A binder for this site had to cover greasy side chains while also accommodating the charged ones beside them. The target, a prokineticin domain-containing protein from orb-weaver spiders (Araneidae), presented tyrosine, leucine and isoleucine on its strands, with lysine, arginine and acidic residues in the neighboring loops.

The target sequence, possibly one domain of the full protein, was: MKYFLVLVLCLFLVKEGTAKCCDGPEDCGPGECCTSKGKYGWCEKFSEKDEECARGVLSSGLYPNRCPCVEGFECKPTKEYYYKGLAIPTDYKCVN

The starting design, a helical minibinder of 76 residues, was: SKEKVKEAKVMMIITFIDILEETLENNPGIFRFLLSKLAGRGAKDYQSIKEIMVSEFRTFLDVQEPVLEEAFANDD

Predicted starting complex, target first:
């Protein structure tokens, strides 16, 4: 039932040229990545300056919730916490 | 709010670290299993295992962020 609604929404969005469902990077256009939203993927544009970004890629080839940065930018944490000798970097954004 | 989601993620990571440390210290079998399973990723001691496991948990939380945002939408 819910996968039917996701399929219909993906077909509708593809017609409008906005976002589309994906199972991997090959399902997306140039300048896009496949982001994982848990059970399904969405094609999104690479993150630009000061936008949130994914610090790494899943083994599936999908990016967790955000894309990597466009060329010329690096995805770096803007905050960092420490607890019991472990670093907890957070708030990743594209910077140069 | 976005700030509450970010704070919740950090608190979840802190809680995960506490549970992980207790688990590894009290269960040598789990420690040895993780050492073997994660050797190809640089696991060689308690610290490196903790770093790898925390990194995996942070990635999981990033994937689940939309769920967290929905959960905090009504908790101003």
């Amino acid at each position: 039932m819910k996968y039917f609604l996701v399929l219909v929404l993906c077909l509708f969005l593809v017609k409008e040229g906005t976002a589309k469902c994906c199972d991997g990077p090959e399902d997306c256009g140039p300048g896009e990545c496949c982001t994982s939203k848990g059970k399904y993927g969405w094609c999104e544009k690479f993150s630009e300056k000061d936008e949130e970004c994914a610090r790494g890629v899943l083994s599936s080839g999908l990016y967790p919730n955000r894309c990597p940065c466009v060329e010329g930018f690096e995805c770096k944490p803007t905050k960092e916490y420490y607890y019991k000798g472990l670093a907890i970097p957070t708030d990743y954004k594209c910077v140069n | 709010s976005k700030e509450k989601v970010k704070e919740a993620k950090v608190m979840m990571i802190i809680t995960f670290i506490d549970i992980l440390e207790e688990t590894l210290e009290n269960n040598p079998g789990i420690f040895r299993f993780l050492l073997s399973k994660l050797a190809g990723r640089g696991a060689k001691d308690y610290q490196s295992i903790k770093e790898i496991m925390v990194s995996e948990f942070r990635t999981f939380l990033d994937v689940q962020e939309p769920v967290l945002e929905e959960a905090f939408a009504n908790d101003d």

Every structure and every shift in binding described here was a computational prediction, and none was checked by experiment. Each design was compared with the parent sequence, meaning the best one found up to that point.

At the outset, binder helix 1 lay against target Tyr81, Tyr83, Leu86 and Ile88, with its own Asp18 and Glu21 paired with target Lys84. Binder helix 3 ran from target Gly85 and Leu86 past Arg55 to Pro64 and Asn65.

Changing binder Ile13 to Leu, in helix 1, gave a design that ranked lower. Isoleucine had rested against target Ile88, whereas the leucine variant could not be placed reliably on the target. The two side chains are isomers, so shape probably mattered more than greasiness here.

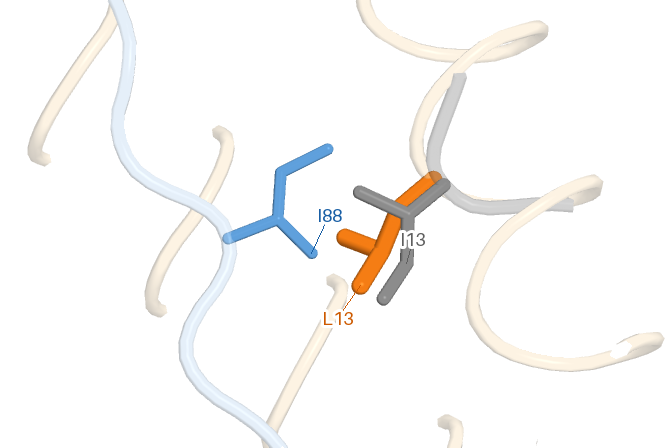
Binder Ile13 to Leu is shown beside target Ile88, with the old side chain gray, the new one orange and the target blue. Each close-up shows one of several predicted models, with close polar atoms joined by dashes; the text counts only contacts that most of the models share.

The next design combined Glu21 to Arg, Ser55 to Asn and Glu65 to Asp, and ranked far lower. In the parent sequence, Glu21 formed a salt bridge with target Lys84, Ser55 hydrogen-bonded to target Arg55, and Glu65 sat near target Glu52. The variant yielded no trustworthy complex. Facing a lysine with arginine was a plausible cause, though the three substitutions were not separated.

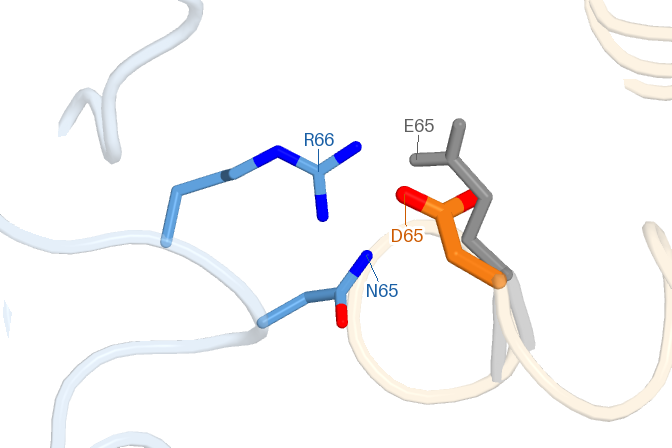
Binder Glu65 to Asp is overlaid on the parent's pose, near target Asn65 and Arg66.

With Ile13 to Thr and Ser55 to Asp, the design ranked higher and became the parent sequence. Threonine, which like isoleucine branches next to the backbone, kept the contact with target Ile88. In helix 3, Asp55 retained a backbone hydrogen bond to target Arg55 and replaced serine's side-chain hydrogen bond with a salt bridge. Binder Arg58 lost a hydrogen bond to target Tyr92. Either substitution, or both, could have supplied the gain.

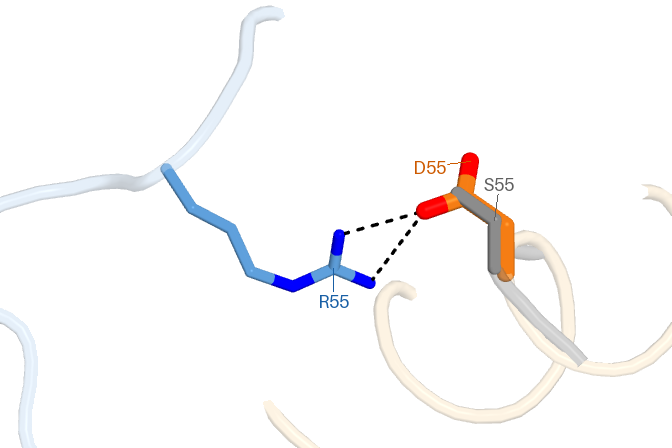
Binder Ser55 to Asp is shown with target Arg55.

Thr15 to Glu left the ranking about the same and was not kept. Neither side chain at this helix 1 position made a lasting contact with the target, which probably explained why the added charge mattered so little.

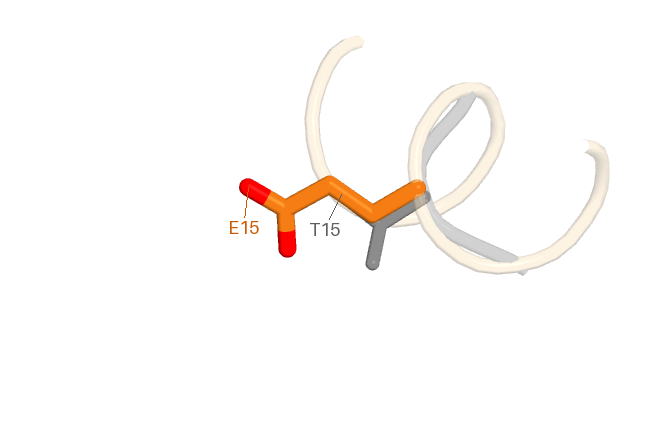
Binder Thr15 to Glu is shown with no target residue near enough to draw.

A design carrying Gln47 to Asn, Arg58 to Gln and Glu65 to Ile, all in helix 3, ranked far lower. The shorter Asn47 lost the hydrogen bond to the backbone of target Gly85. Arg58 had lain against target Arg55 and Pro89 and bonded to the Pro89 backbone, while Gln58 only grazed that area. A salt bridge from binder Lys6 to target Glu52 also disappeared. New contacts, from Ile65 to target Asn65 and from binder Pro66 to target Lys37, apparently did not compensate.

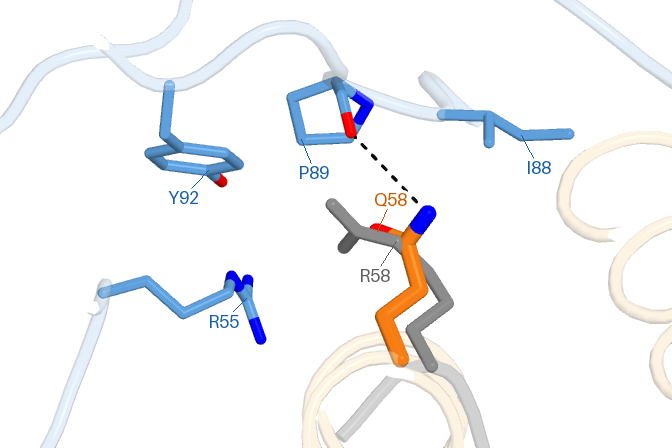
Binder Arg58 to Gln is shown among target Arg55, Ile88, Pro89 and Tyr92.

Val63 to Tyr together with Pro66 to Gln ranked lower. Valine had touched target Leu58 and Pro64, but tyrosine kept only Leu58. Gln66 gave up proline's contact with target Asn65 and merely brushed Lys37 and Gly38. Neighbors shifted too, with binder Arg58 packing against target Ile88 in place of Pro89 and binder Glu65 engaging target Asn65. This stretch of helix 3 may have settled into a poorer fit.

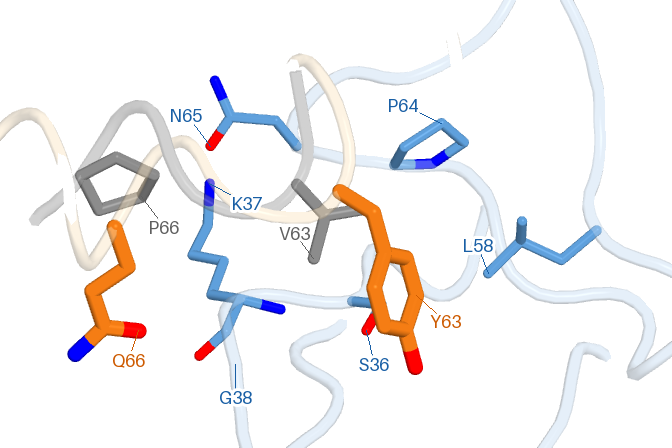
Binder Val63 to Tyr and Pro66 to Gln are shown near target Lys37, Gly38, Leu58, Pro64 and Asn65.

Asp55 to Asn ranked about level with the parent sequence, which was retained. The backbone hydrogen bond to target Arg55 survived, and the salt bridge became a side-chain hydrogen bond. Asparagine is nearly aspartate's shape without its charge, so the comparison suggested that negative charge was dispensable here.

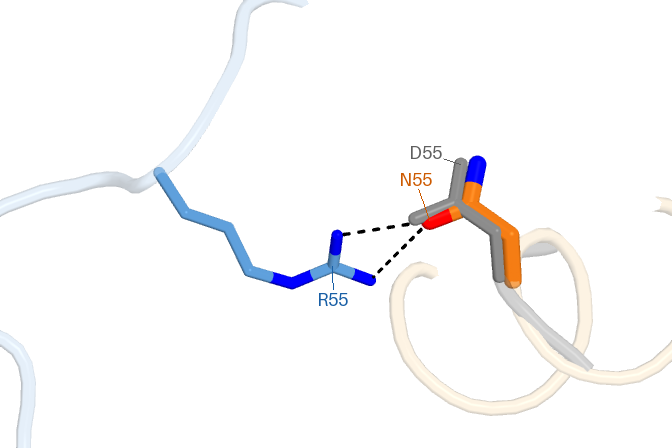
Binder Asp55 to Asn is shown beside target Arg55.

When Glu21 to Arg was paired with Arg58 to Glu, the design ranked far lower. No dependable binding arrangement emerged, leaving only the old contacts to reason from. Arginine could not replace Glu21's salt bridge to target Lys84, and glutamate could not donate Arg58's hydrogen bond to the backbone of target Pro89. Either loss might have been responsible.

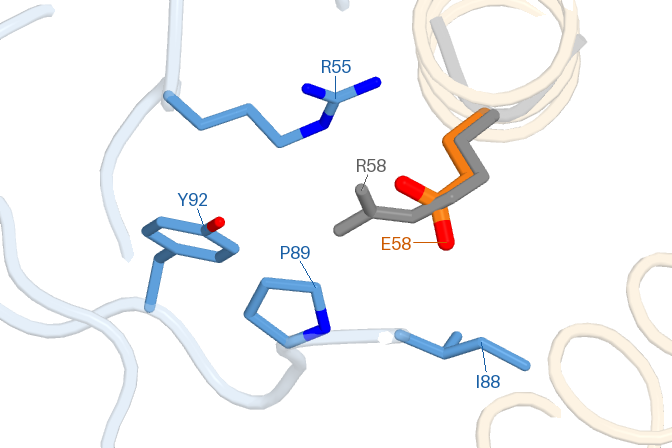
Binder Arg58 to Glu is overlaid on the parent's pose, with target Arg55, Ile88, Pro89 and Tyr92.

Lys50 to Arg and Thr59 to Leu, both in helix 3, made little difference to the ranking and were dropped. Arg50 still lay against target Leu86 and added a hydrogen bond to the backbone of target Lys84. Leu59 exchanged threonine's hydrogen bond to target Arg55 for packing against it. The effects may have been small, or may have cancelled.

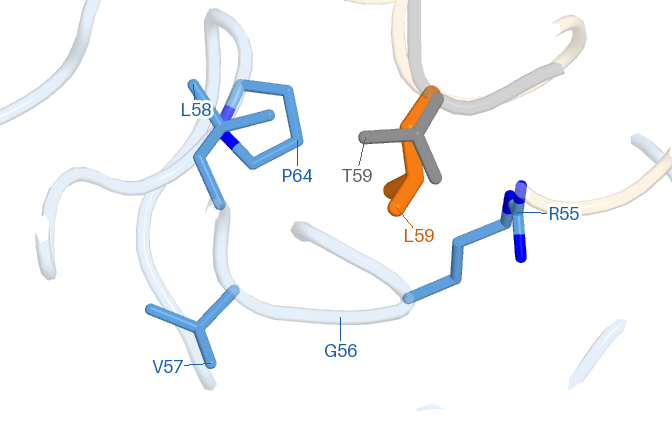
Binder Thr59 to Leu is shown with target Arg55, Gly56, Val57, Leu58 and Pro64.

The single substitution Ile14 to Phe ranked higher and was carried forward. From helix 1, isoleucine had reached only target Tyr83, whereas phenylalanine spanned Tyr81, Tyr83 and Ile88. A broad aromatic ring likely covered this nonpolar strand surface more completely. Binder Glu21 also gained packing against target Lys84, as did binder Arg58 against target Ile88.

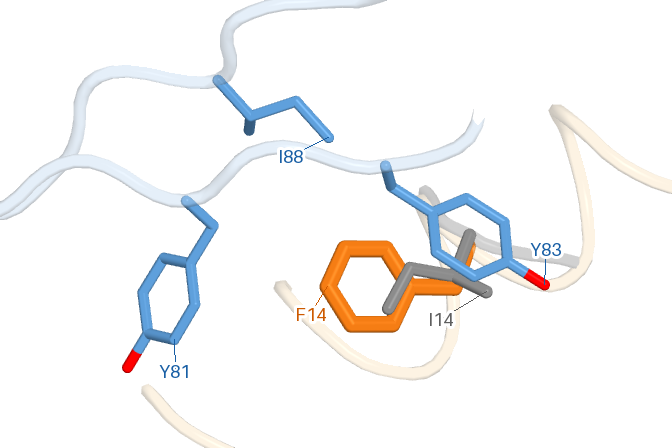
Binder Ile14 to Phe is shown with target Tyr81, Tyr83 and Ile88.

Combining Glu3 to Gly, Phe14 to Leu and Arg58 to Ser produced a design that ranked far lower. Its position on the target was uncertain. Glu3 had scarcely reached target Lys79, but Phe14 had covered the tyrosine patch and Arg58 had contacted target Arg55, Ile88 and Pro89. Shrinking both may have removed too much support, and glycine can also destabilize a helix.

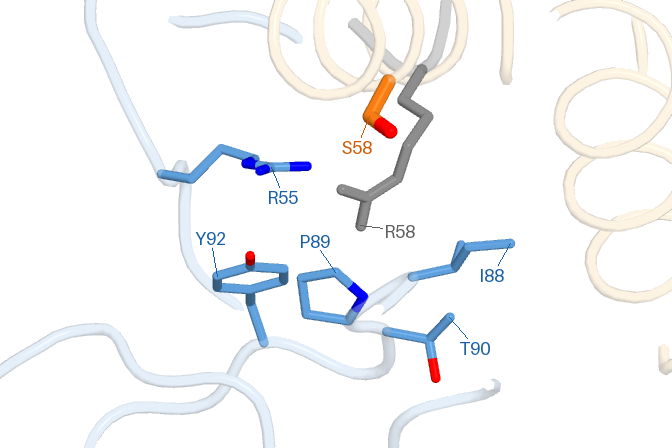
Binder Arg58 to Ser is shown near target Arg55, Ile88, Pro89, Thr90 and Tyr92.

On its own, Glu21 to Phe ranked far lower. Glutamate had lain against target Lys84, and the variant had no convincing placement. This isolated position 21, and suggested that a bulky, uncharged ring was a poor stand-in for an acid beside that lysine.

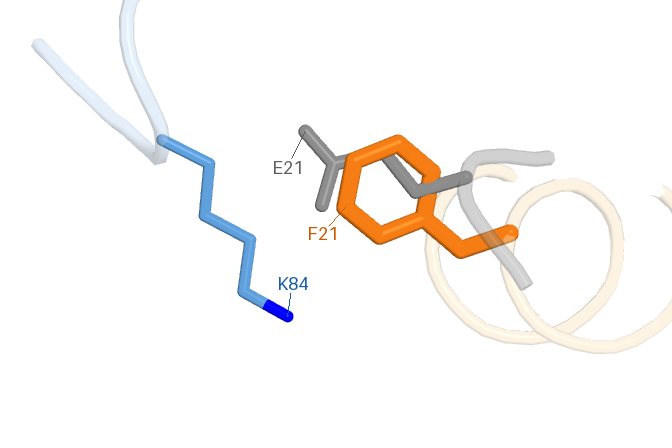
Binder Glu21 to Phe is overlaid on the parent's pose, next to target Lys84.

A design with Asp55 to Tyr, Arg58 to Gln and Val63 to Glu ranked higher, and all three entered the parent sequence. Tyr55 packed against target Arg55 in place of aspartate's polar bonds. Gln58 gave up the contacts with target Ile88 and Pro89 but hydrogen-bonded to Arg55, removing a close pairing of positive charges. Glu63 left target Leu58, kept Pro64 and gained a hydrogen bond to Ser36, while binder Ile17 picked up target Ile88. No single substitution could be credited. Gln58 had also appeared in a design that ranked far lower, so the accompanying substitutions evidently mattered.

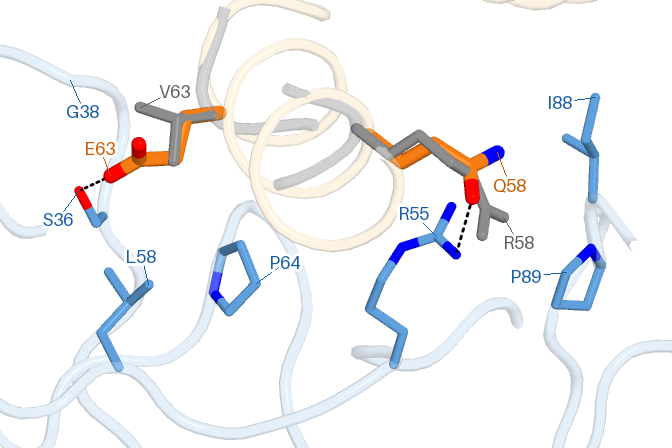
Binder Val63 to Glu and Arg58 to Gln are shown with target Ser36, Arg55, Leu58, Pro64 and Pro89.

After Lys6 to Glu and Gln58 to Ala, the ranking was essentially unchanged and the parent sequence stood. Lys6 had touched target Asp91, so glutamate put like charges together, while Ala58 lost the hydrogen bond and most of the contact with target Arg55. A new salt bridge from binder Lys2 to target Glu52 may have compensated, but the contacts did not fully explain this tolerance.

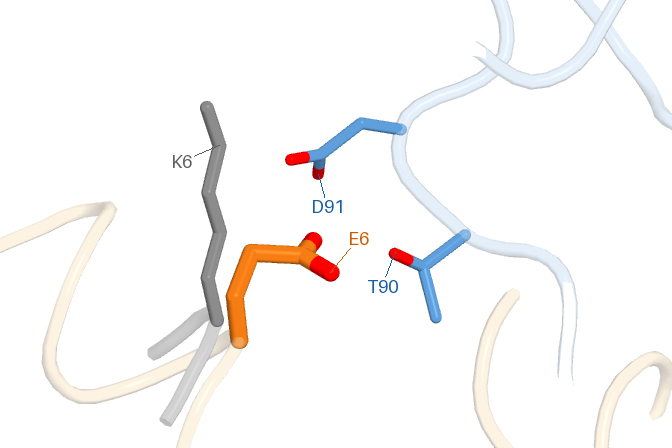
Binder Lys6 to Glu is shown beside target Thr90 and Asp91.

Asp18 to Met with Glu51 to Met ranked far lower. Met18 still touched target Tyr83 but lost aspartate's hydrogen bond to it and the salt bridge to target Lys84. Binder Ile17 also lost contact with target Lys84 and Leu86, and binder Gln47 with target Gly85. Position 51 only skimmed target Leu86 before and after, making the loss of Asp18 the likelier cause.

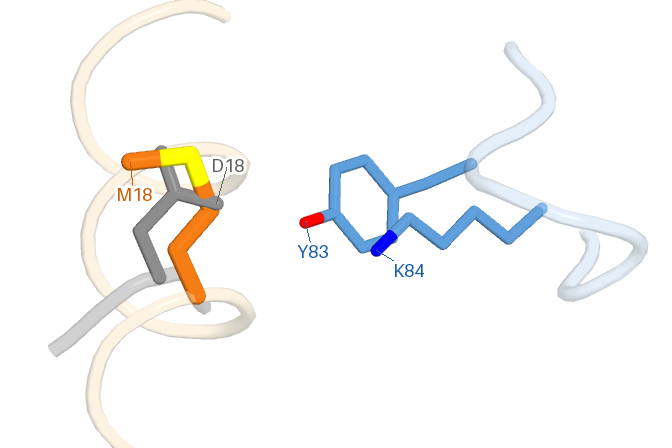
Binder Asp18 to Met is shown with target Tyr83 and Lys84.

The design containing Val10 to Ile, Glu21 to Asp and Tyr55 to Asp ranked far lower, with no reliable complex to inspect. Previously Val10 had touched target Tyr81, Glu21 had paired with target Lys84, and Tyr55 had leaned on target Arg55. Asp55 had served in earlier parent sequences, so crowding at position 10 or a shorter reach at position 21 seemed more likely, though neither was tested alone.

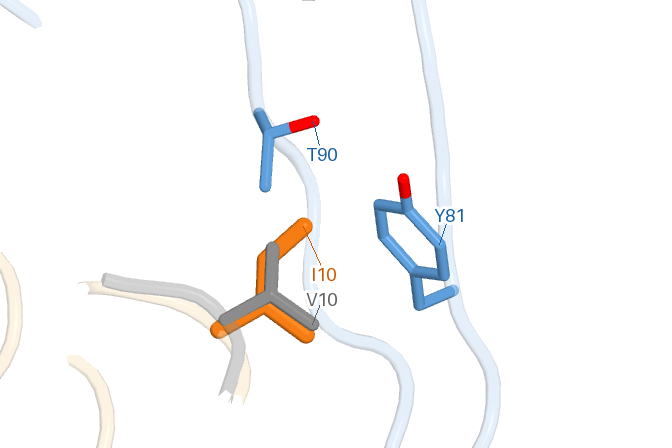
Binder Val10 to Ile is overlaid on the parent's pose, near target Tyr81 and Thr90.

Phe14 to Leu plus Glu63 to Gln ranked about the same and was not adopted. Leucine kept target Tyr83 but lost Tyr81 and Ile88. Gln63 preserved the hydrogen bond to target Ser36 and the contact with Pro64, and its backbone bonded to that of target Gly38. That addition may have offset the reduced packing on helix 1.

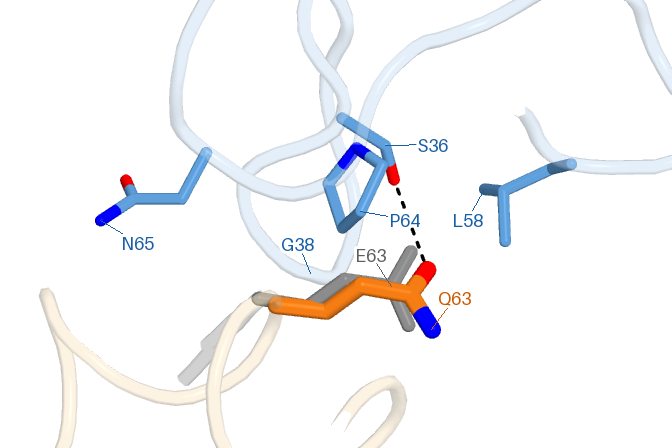
Binder Glu63 to Gln is shown among target Ser36, Gly38, Leu58, Pro64 and Asn65.

With Phe14 to Val and Ile17 to Val, the design ranked lower. Val14 kept only target Tyr83, and Val17 held target Tyr83 and Leu86 but lost Lys84 and Ile88. Smaller side chains on adjacent helical turns probably left the nonpolar patch less well covered.

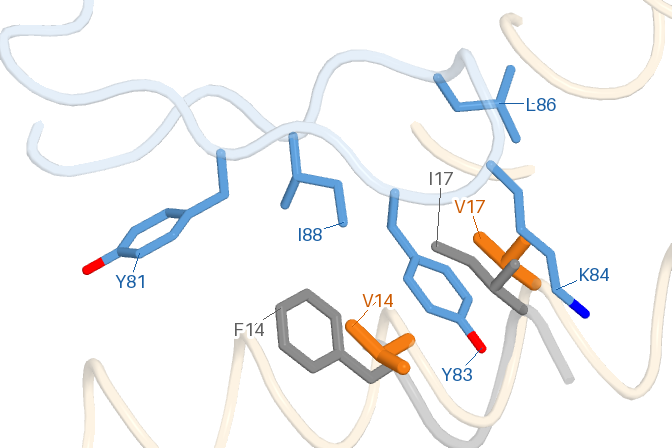
Binder Ile17 to Val and Phe14 to Val are shown with target Tyr81, Tyr83, Lys84, Leu86 and Ile88.

Tyr55 to Pro ranked lower than the parent sequence. Tyrosine had rested on target Arg55, whereas proline made no persistent target contact. Proline also lacks the backbone hydrogen used in helical bonding, so it may have distorted helix 3.

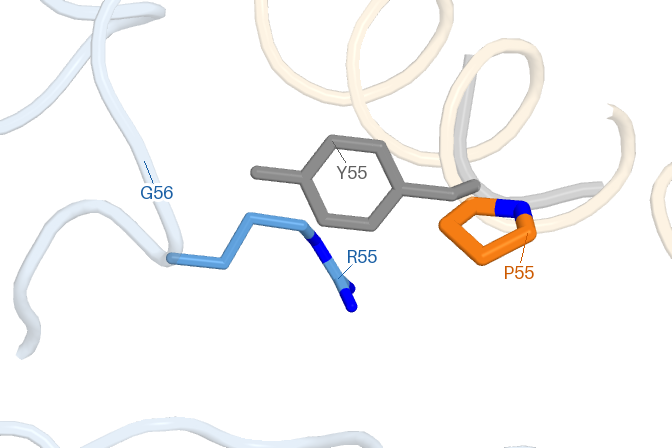
Binder Tyr55 to Pro is shown beside target Arg55 and Gly56.

The best design overall carried Ile13 to Thr, Ile14 to Phe, Ser55 to Tyr, Arg58 to Gln and Val63 to Glu. It ranked far higher than the starting design, and its interface was predicted with confidence.

Its sequence was: SKEKVKEAKVMMTFTFIDILEETLENNPGIFRFLLSKLAGRGAKDYQSIKEIMVYEFQTFLDEQEPVLEEAFANDD

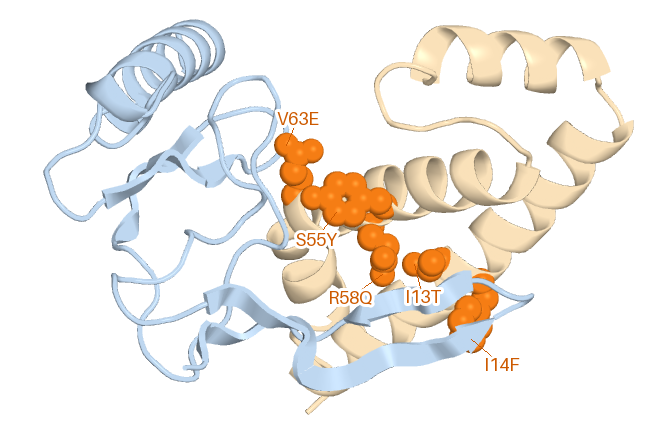
The whole final complex is shown with the target pale blue, the binder pale orange and the side chains that differ from the start as orange spheres.

On binder helix 1, the predictions favored nonpolar cover for target Tyr81, Tyr83, Leu86 and Ile88, supplied by Phe14 and Ile17 with Val10 alongside. Phe14 was the only substitution shown to help by itself, although leucine there held level when paired with Gln63. Position 13 accepted threonine or isoleucine but fared worse with leucine. Beside this patch, the predictions favored the acids Asp18 and Glu21 facing target Lys84. Every design that replaced either ranked far lower, though only position 21 was changed alone.

On binder helix 3, the favored arrangement had Gln47 reaching the backbone of target Gly85, Tyr55 and Gln58 against target Arg55, and glutamate or glutamine at position 63 hydrogen-bonding to target Ser36. Position 55 did not appear to need a charge, and the outcome of changing position 58 varied with the rest of the sequence. The predictions argued against disturbing the acidic pair, shrinking positions 14 and 17 together, introducing Tyr63 with Gln66, or putting proline at position 55.